# Redesigning an antibody Fv against a Nocardioides DUF6916 domain-containing protein

Target sequence: MTEWLTHDDFAGLVGDGFDLVLPDGEVLALTLAQAALSPQVGGAGPDGTPRQQFSLLFHGPVAPVLPQATRTLRHARLGTFETFLVPVGPRGDVMQYEAVYA

Starting Fv: VH: EVKLEESGGGLVQPGGSMKLSCAASGFKIHEYIYDWVRQSPEKGLEWVAEIENYNGKIAIHYAESVKGRFTVSRDDSKSSVYLQMNSLRAEDTGIYYCSGLTLDYWGQGTLVTVSA VL: QVVLTQSPGIMSASPGEKVTITCSASSSLWAVYWFQQKPGTSPKLWIYSTSILASGVPARFRGSGSGTSYSLTISRMEAEDAATYYCQQNSGDSLTFGGGTKLEIK

The site on this DUF6916 protein consists mainly of strands and their adjoining loops. VH sits over target Q34 to P39 and reaches H59 and R91. VL covers the largely nonpolar stretch from V86 to P90, along with Q53, E98 and V100.

The structures and the effect of every sequence change are computed, not measured. Numbering is sequential along each chain. Antibody residues are labelled VH or VL, and unlabelled residues belong to the target.

## 1. VL Y48F

VL Y48F is predicted to be neutral and is not kept. This framework position rests against target V100 with either ring, so the tyrosine hydroxyl appears to contribute little in the starting design.

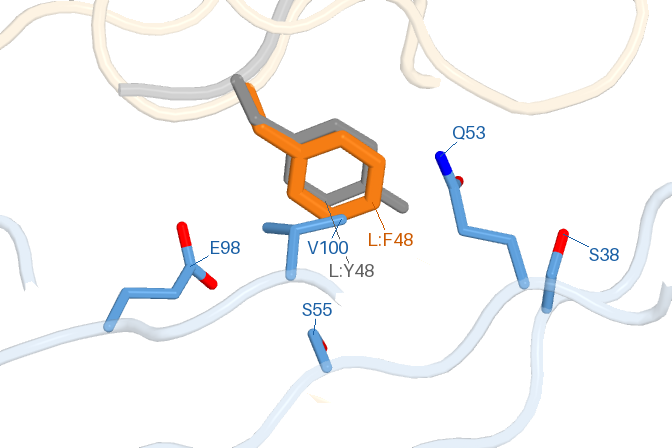
VL Y48F near target S38, E98 and V100, with the old side chain gray, the new one orange and target residues blue. Here and below, any dashes link polar atoms that lie close in one sampled model; the text counts only contacts that most of the models share.

## 2. VH Y54E, VH D104L, VL S91H

Together, VH Y54E, VH D104L and VL S91H leave predicted affinity about level, and none is retained. In CDR-H2, glutamate gives up the tyrosine's packing on target H59. VH L104 gains contact with A36 and P39, and VL H91 with P90. Elsewhere, VH I33 loses its hold on Q34 and VL W30 leaves P90. The gains and losses may cancel.

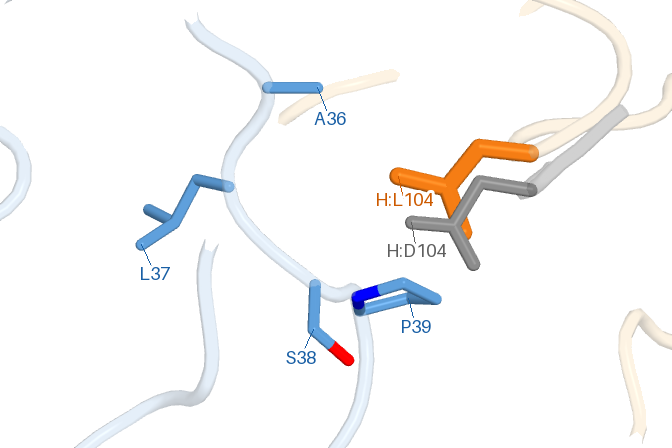
VH D104L beside target A36, L37, S38 and P39.

## 3. VL S55D

The CDR-L2 substitution VL S55D is predicted to be neutral, so serine stays. Aspartate preserves the contacts with target Q40 and Q53 and adds hydrogen bonds to the backbone of G42 and Q53. The cost of stripping water from a carboxylate may offset these bonds.

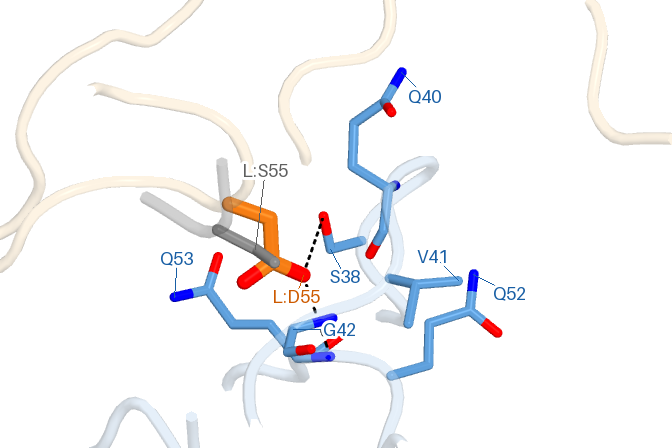
VL S55D among target Q40, V41, G42 and Q53.

## 4. VL L53F

With VL L53F, predicted affinity holds steady, and the starting design remains the best so far. This CDR-L2 residue bonds to target Q53 through its backbone before and after, which probably explains why a larger side chain makes little difference.

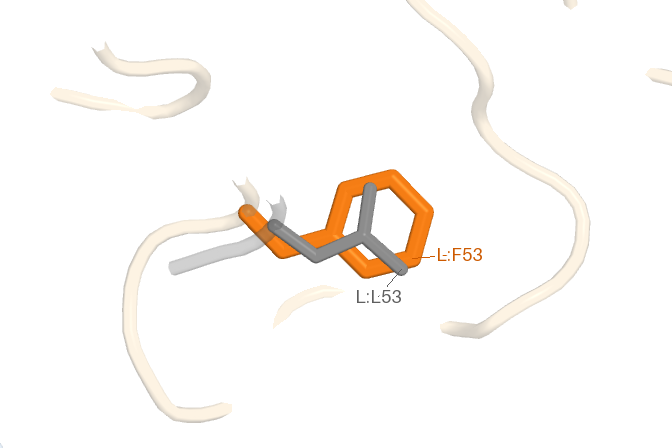
VL L53F, with no target residue close enough to be drawn.

## 5. VL W30Y, N90Q, D93E

The combination of VL W30Y, N90Q and D93E is predicted to be beneficial and becomes the best design so far. In CDR-L1, tyrosine covers the same nonpolar patch as tryptophan: target V65, P87 to P90, and M95. In CDR-L3, VL Q90 keeps the backbone hydrogen bond to Q96, while VL E93, like the aspartate, only grazes R91 and G92. VH Y54 picks up A33, and VL A31 loses its packing on V88. These small shifts do not clearly explain the gain.

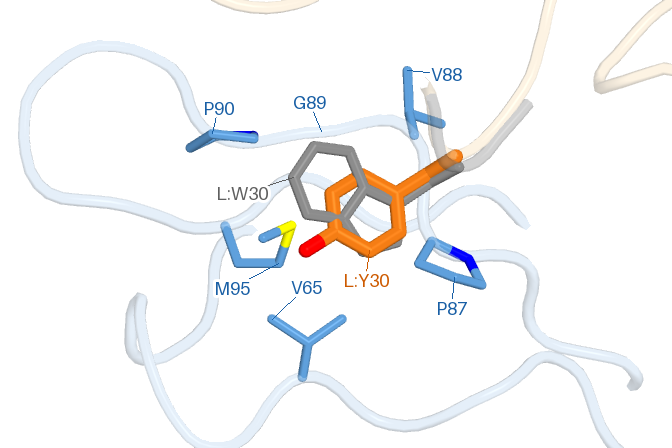
VL W30Y against target V65, P87, V88, G89, P90 and M95.

## 6. VH I33T, VH E50Q, VL Y48N, VL G92D

When VH I33T, VH E50Q, VL Y48N and VL G92D are combined, predicted affinity falls, and the variant is dropped. In CDR-H1, threonine keeps the backbone bond to target Q34 but not the packing. In CDR-H2, the salt bridge to R91 becomes a hydrogen bond from uncharged VH Q50.

VL N48 still touches V100, but VL D92 loses the glycine's backbone bonds to P90 and R91. VL Y33 also disengages from E98. Any of these losses could contribute.

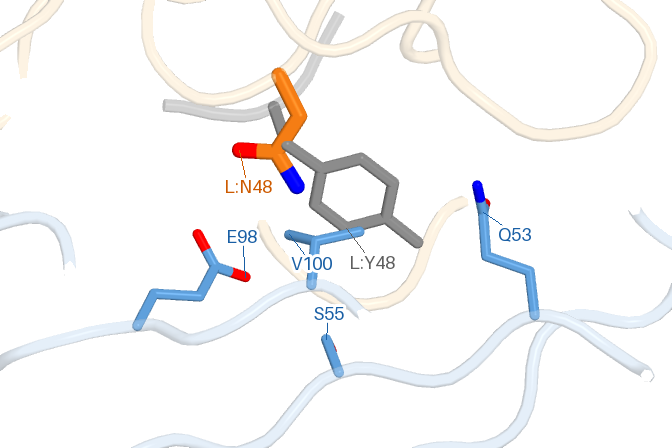
VL Y48N near target Q53, S55, E98 and V100.

## 7. VL Y33E

VL Y33E is predicted to be strongly deleterious and is rejected. The CDR-L1 tyrosine lies against target V88 and E98 and hydrogen-bonds to E98. Glutamate loses these interactions and puts a negative charge beside that carboxylate. Lost packing and charge repulsion probably both matter.

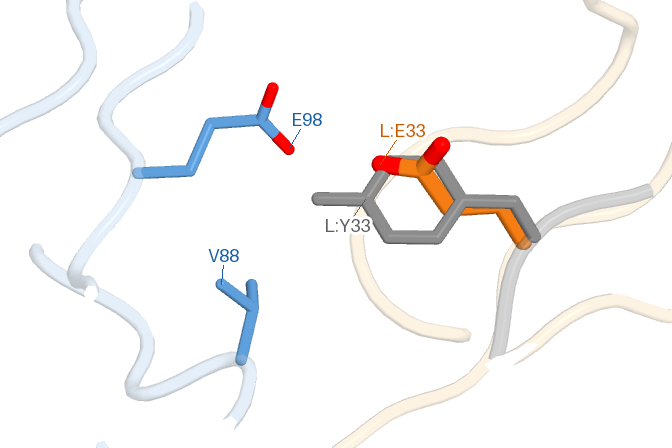
VL Y33E next to target V88 and E98.

## 8. VH Y54W, VH L101I, VL S55T

Predicted affinity falls with VH Y54W, VH L101I and VL S55T, so variant 5 remains the best design so far. Tryptophan keeps the interactions with target H59 but trades A33 for V94. In CDR-H3, isoleucine retains A36 and loses the packing on Q34. Threonine adds contact with V41 and a further hydrogen bond to Q53. The contacts reveal no clear cause for the decline.

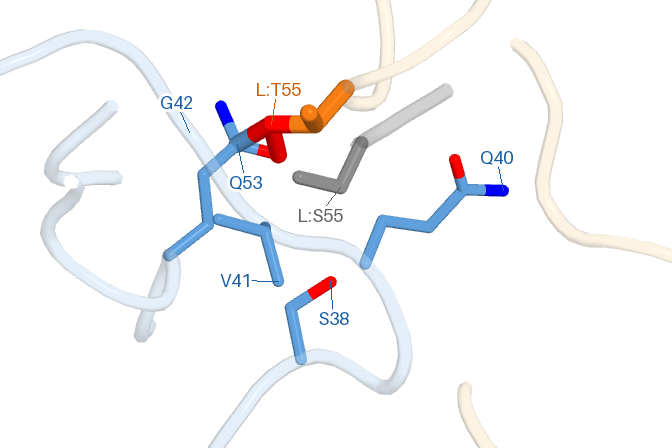
VL S55T beside target Q40, V41, G42 and Q53.

## 9. VH L101M, VL Y48F, VL S49A, VL G92R

The set of VH L101M, VL Y48F, VL S49A and VL G92R is predicted to be deleterious and is discarded. Methionine keeps target A36 but not Q34, phenylalanine stays on V100, and arginine preserves the backbone bonds to P90 and R91. In CDR-L2, alanine still touches V86 but lacks the serine hydroxyl that bonds to E98. That missing bond is a plausible cause, though it is not tested alone.

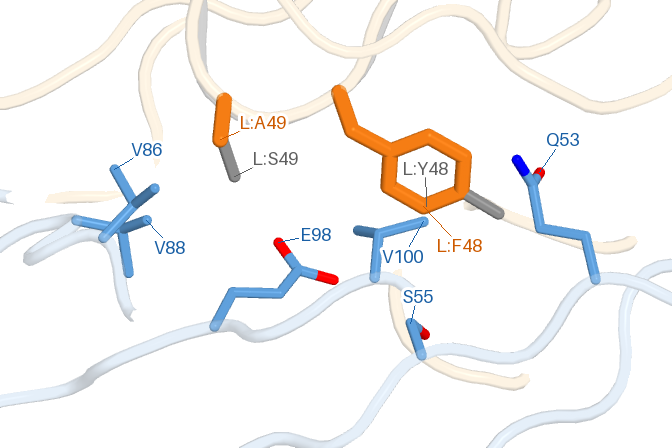
VL Y48F and S49A near target V86, V88, E98 and V100.

## 10. VH I29L, E31N, I33E, T102N

With VH I29L, E31N, I33E and T102N, predicted affinity falls, and none is carried into the next variant. VH position 29 has no stable target contact with either residue. VH N31 settles against target V14, and VH N102 bonds to E98 where threonine bonded to Q34. Glutamate at VH 33 loses both the packing and the backbone bond to Q34. A charged residue may suit this position poorly, but its effect is not isolated.

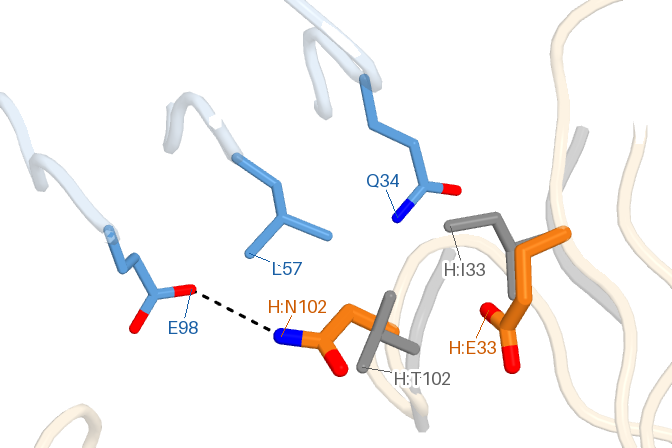
VH T102N and I33E around target Q34, L57 and E98.

## 11. VH I29D, VH I33F, VL A54S, VL G92R

Combining VH I29D, VH I33F, VL A54S and VL G92R is predicted to be strongly deleterious, and the variant is set aside. Beforehand, VH I33 holds target Q34 and VL G92 bonds to P90 and R91, while VL A54 only brushes Q53 and VH I29 makes no lasting contact. The new complex cannot be modelled reliably, so contacts cannot identify the cause.

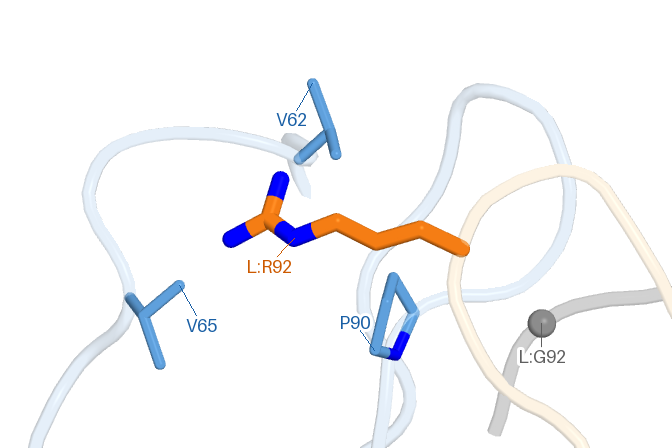
VL G92R with target V62, V65 and P90.

## 12. VH D104Q

VH D104Q is predicted to be beneficial and joins the best design so far. The CDR-H3 aspartate only skims target A36, P39 and S55, whereas glutamine forms a hydrogen bond to S55. Its longer, uncharged side chain probably reaches the hydroxyl more easily and costs less to bury.

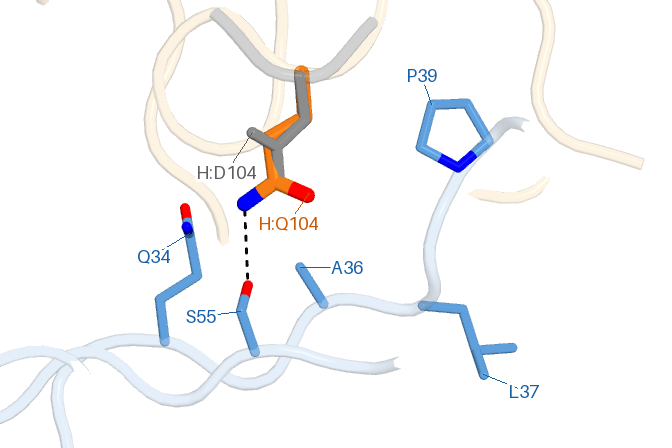
VH D104Q near target Q34, A36, P39 and S55.

## 13. VL Y30I, I52V, G92F

After VL Y30I, I52V and G92F, predicted affinity falls sharply, and variant 12 stands. Isoleucine keeps target P87, V88 and M95 but loses V65, G89 and P90. Valine still meets V100. Phenylalanine loses the backbone bonds to P90 and R91, and neighbouring VL Q90 and VL E93 lose theirs to Q96 and R91. Reduced coverage of the nonpolar patch and a disturbed CDR-L3 are both likely contributors.

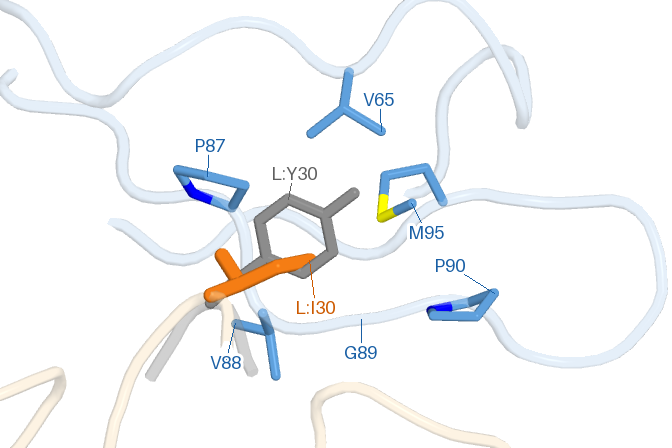
VL Y30I facing target V65, P87 to P90, and M95.

## 14. VH E52D

VH E52D is predicted to be neutral and is not adopted. The CDR-H2 glutamate is only marginally in contact with target H59, and the shorter aspartate has no consistent partner. There appears to be little to lose here.

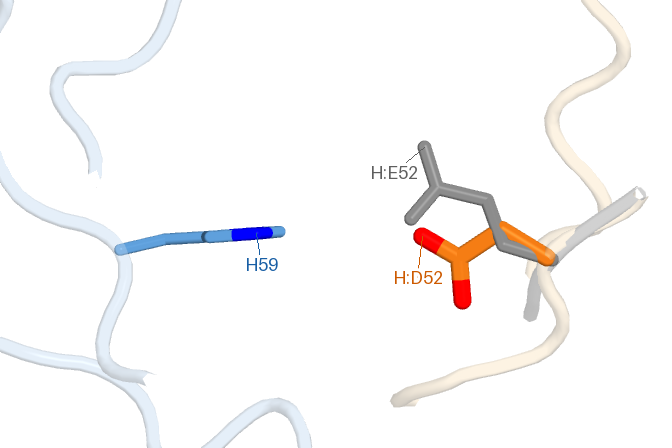
VH E52D near target H59.

## 15. VH Y32F

Predicted affinity barely moves with VH Y32F, so tyrosine stays. In the best design so far, this CDR-H1 residue only grazes target Q34 and A35, and phenylalanine makes no steady contact. The hydroxyl seems unimportant in this setting.

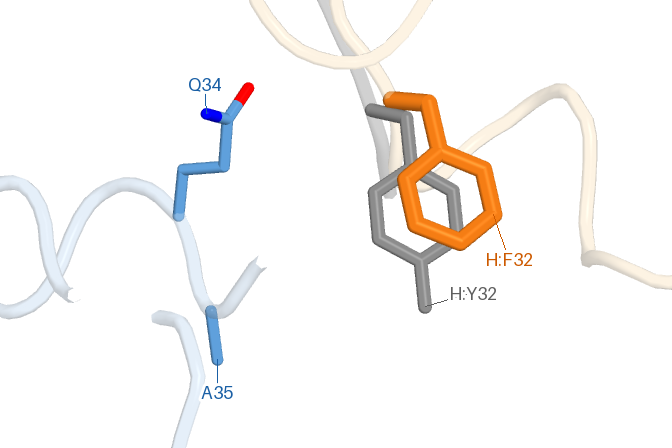
VH Y32F beside target Q34 and A35.

## 16. VH E52G, VH T102N, VL A31V

Taken together, VH E52G, VH T102N and VL A31V are predicted to be neutral, leaving variant 12 in place. Glycine gives up a faint contact with target H59, and asparagine loses the threonine's hydrogen bond to Q34. Valine packs against V88, but VL Y30 loses P90 and VL S49 loses V86. The added bulk may simply redistribute the packing.

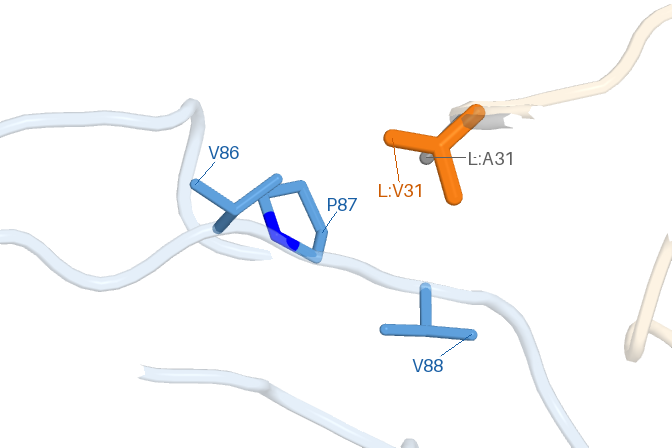
VL A31V against target V86, P87 and V88.

## 17. VH E31N, N53K, L101G, T102N

With VH E31N, N53K, L101G and T102N, predicted affinity rises, and all are kept. VH N31 bonds to the backbone of helical target residue A11 and packs against V14. Nearby, VH F27 gains H7, VH K28 gains A11 and VH Y32 gains A36. VH position 53 stays out of steady contact.

VH G101 sheds the leucine's packing on Q34 and A36 but keeps its backbone bond, while VH N102 loses the threonine's bond to Q34. Removing bulk from CDR-H3 may let CDR-H1 settle closer to the target. No substitution earns sole credit, and VH E31N and T102N also appear in the deleterious variant 10.

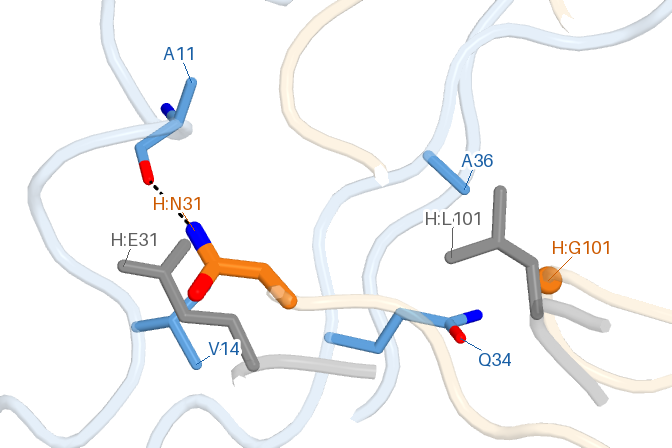
VH L101G and E31N with target A11, V14, Q34 and A36.

## The final design

Variant 17 is the best overall, with a confidently modelled interface and a large predicted improvement over the start. It carries VH E31N, N53K, L101G, T102N and D104Q, plus VL W30Y, N90Q and D93E.

Final Fv: VH: EVKLEESGGGLVQPGGSMKLSCAASGFKIHNYIYDWVRQSPEKGLEWVAEIEKYNGKIAIHYAESVKGRFTVSRDDSKSSVYLQMNSLRAEDTGIYYCSGGNLQYWGQGTLVTVSA VL: QVVLTQSPGIMSASPGEKVTITCSASSSLYAVYWFQQKPGTSPKLWIYSTSILASGVPARFRGSGSGTSYSLTISRMEAEDAATYYCQQQSGESLTFGGGTKLEIK

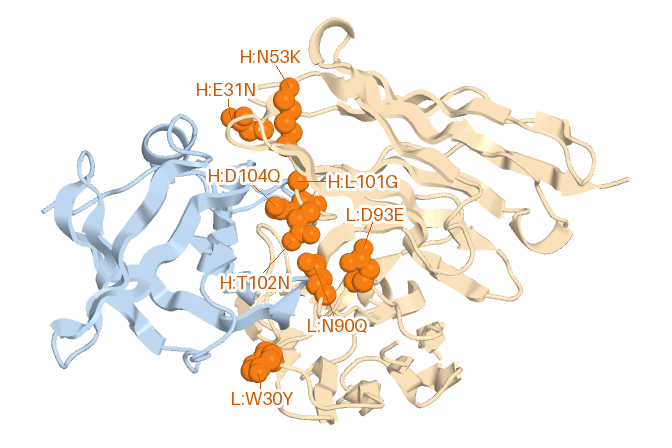
The final complex, with the target pale blue, the binder pale orange and side chains that differ from the start as orange spheres.

## What this target wants from a binder

On VL, the predictions favor an aromatic residue at position 30 to cover target V65, P87 to P90, and M95. They favor uncharged hydrogen-bond donors around E98, supplied by VL Y33 and VL S49. Glycine is the safest choice at VL 92, beside P90 and R91: every variant replacing it fares worse, though always with other substitutions present.

On VH, the clearest predicted gain from a single change is glutamine at position 104, reaching target S55. The best design also keeps VH I33 on Q34, VH Y54 on H59, VH Y105 on L37 and P39, and acidic VH E50 opposite R91. It extends CDR-H1 contacts to H7, A11 and V14, with asparagine at VH 31 and glycine at VH 101.

The predictions argue most clearly against an acidic residue at VL 33, facing E98. On evidence from combined substitutions, they also discourage replacing VH I33 or shrinking VL Y30. Modest changes at VH 32, VH 52 and VL 53 appear tolerated, and extra hydrogen bonds, as with VL S55D, do not by themselves ensure higher predicted affinity.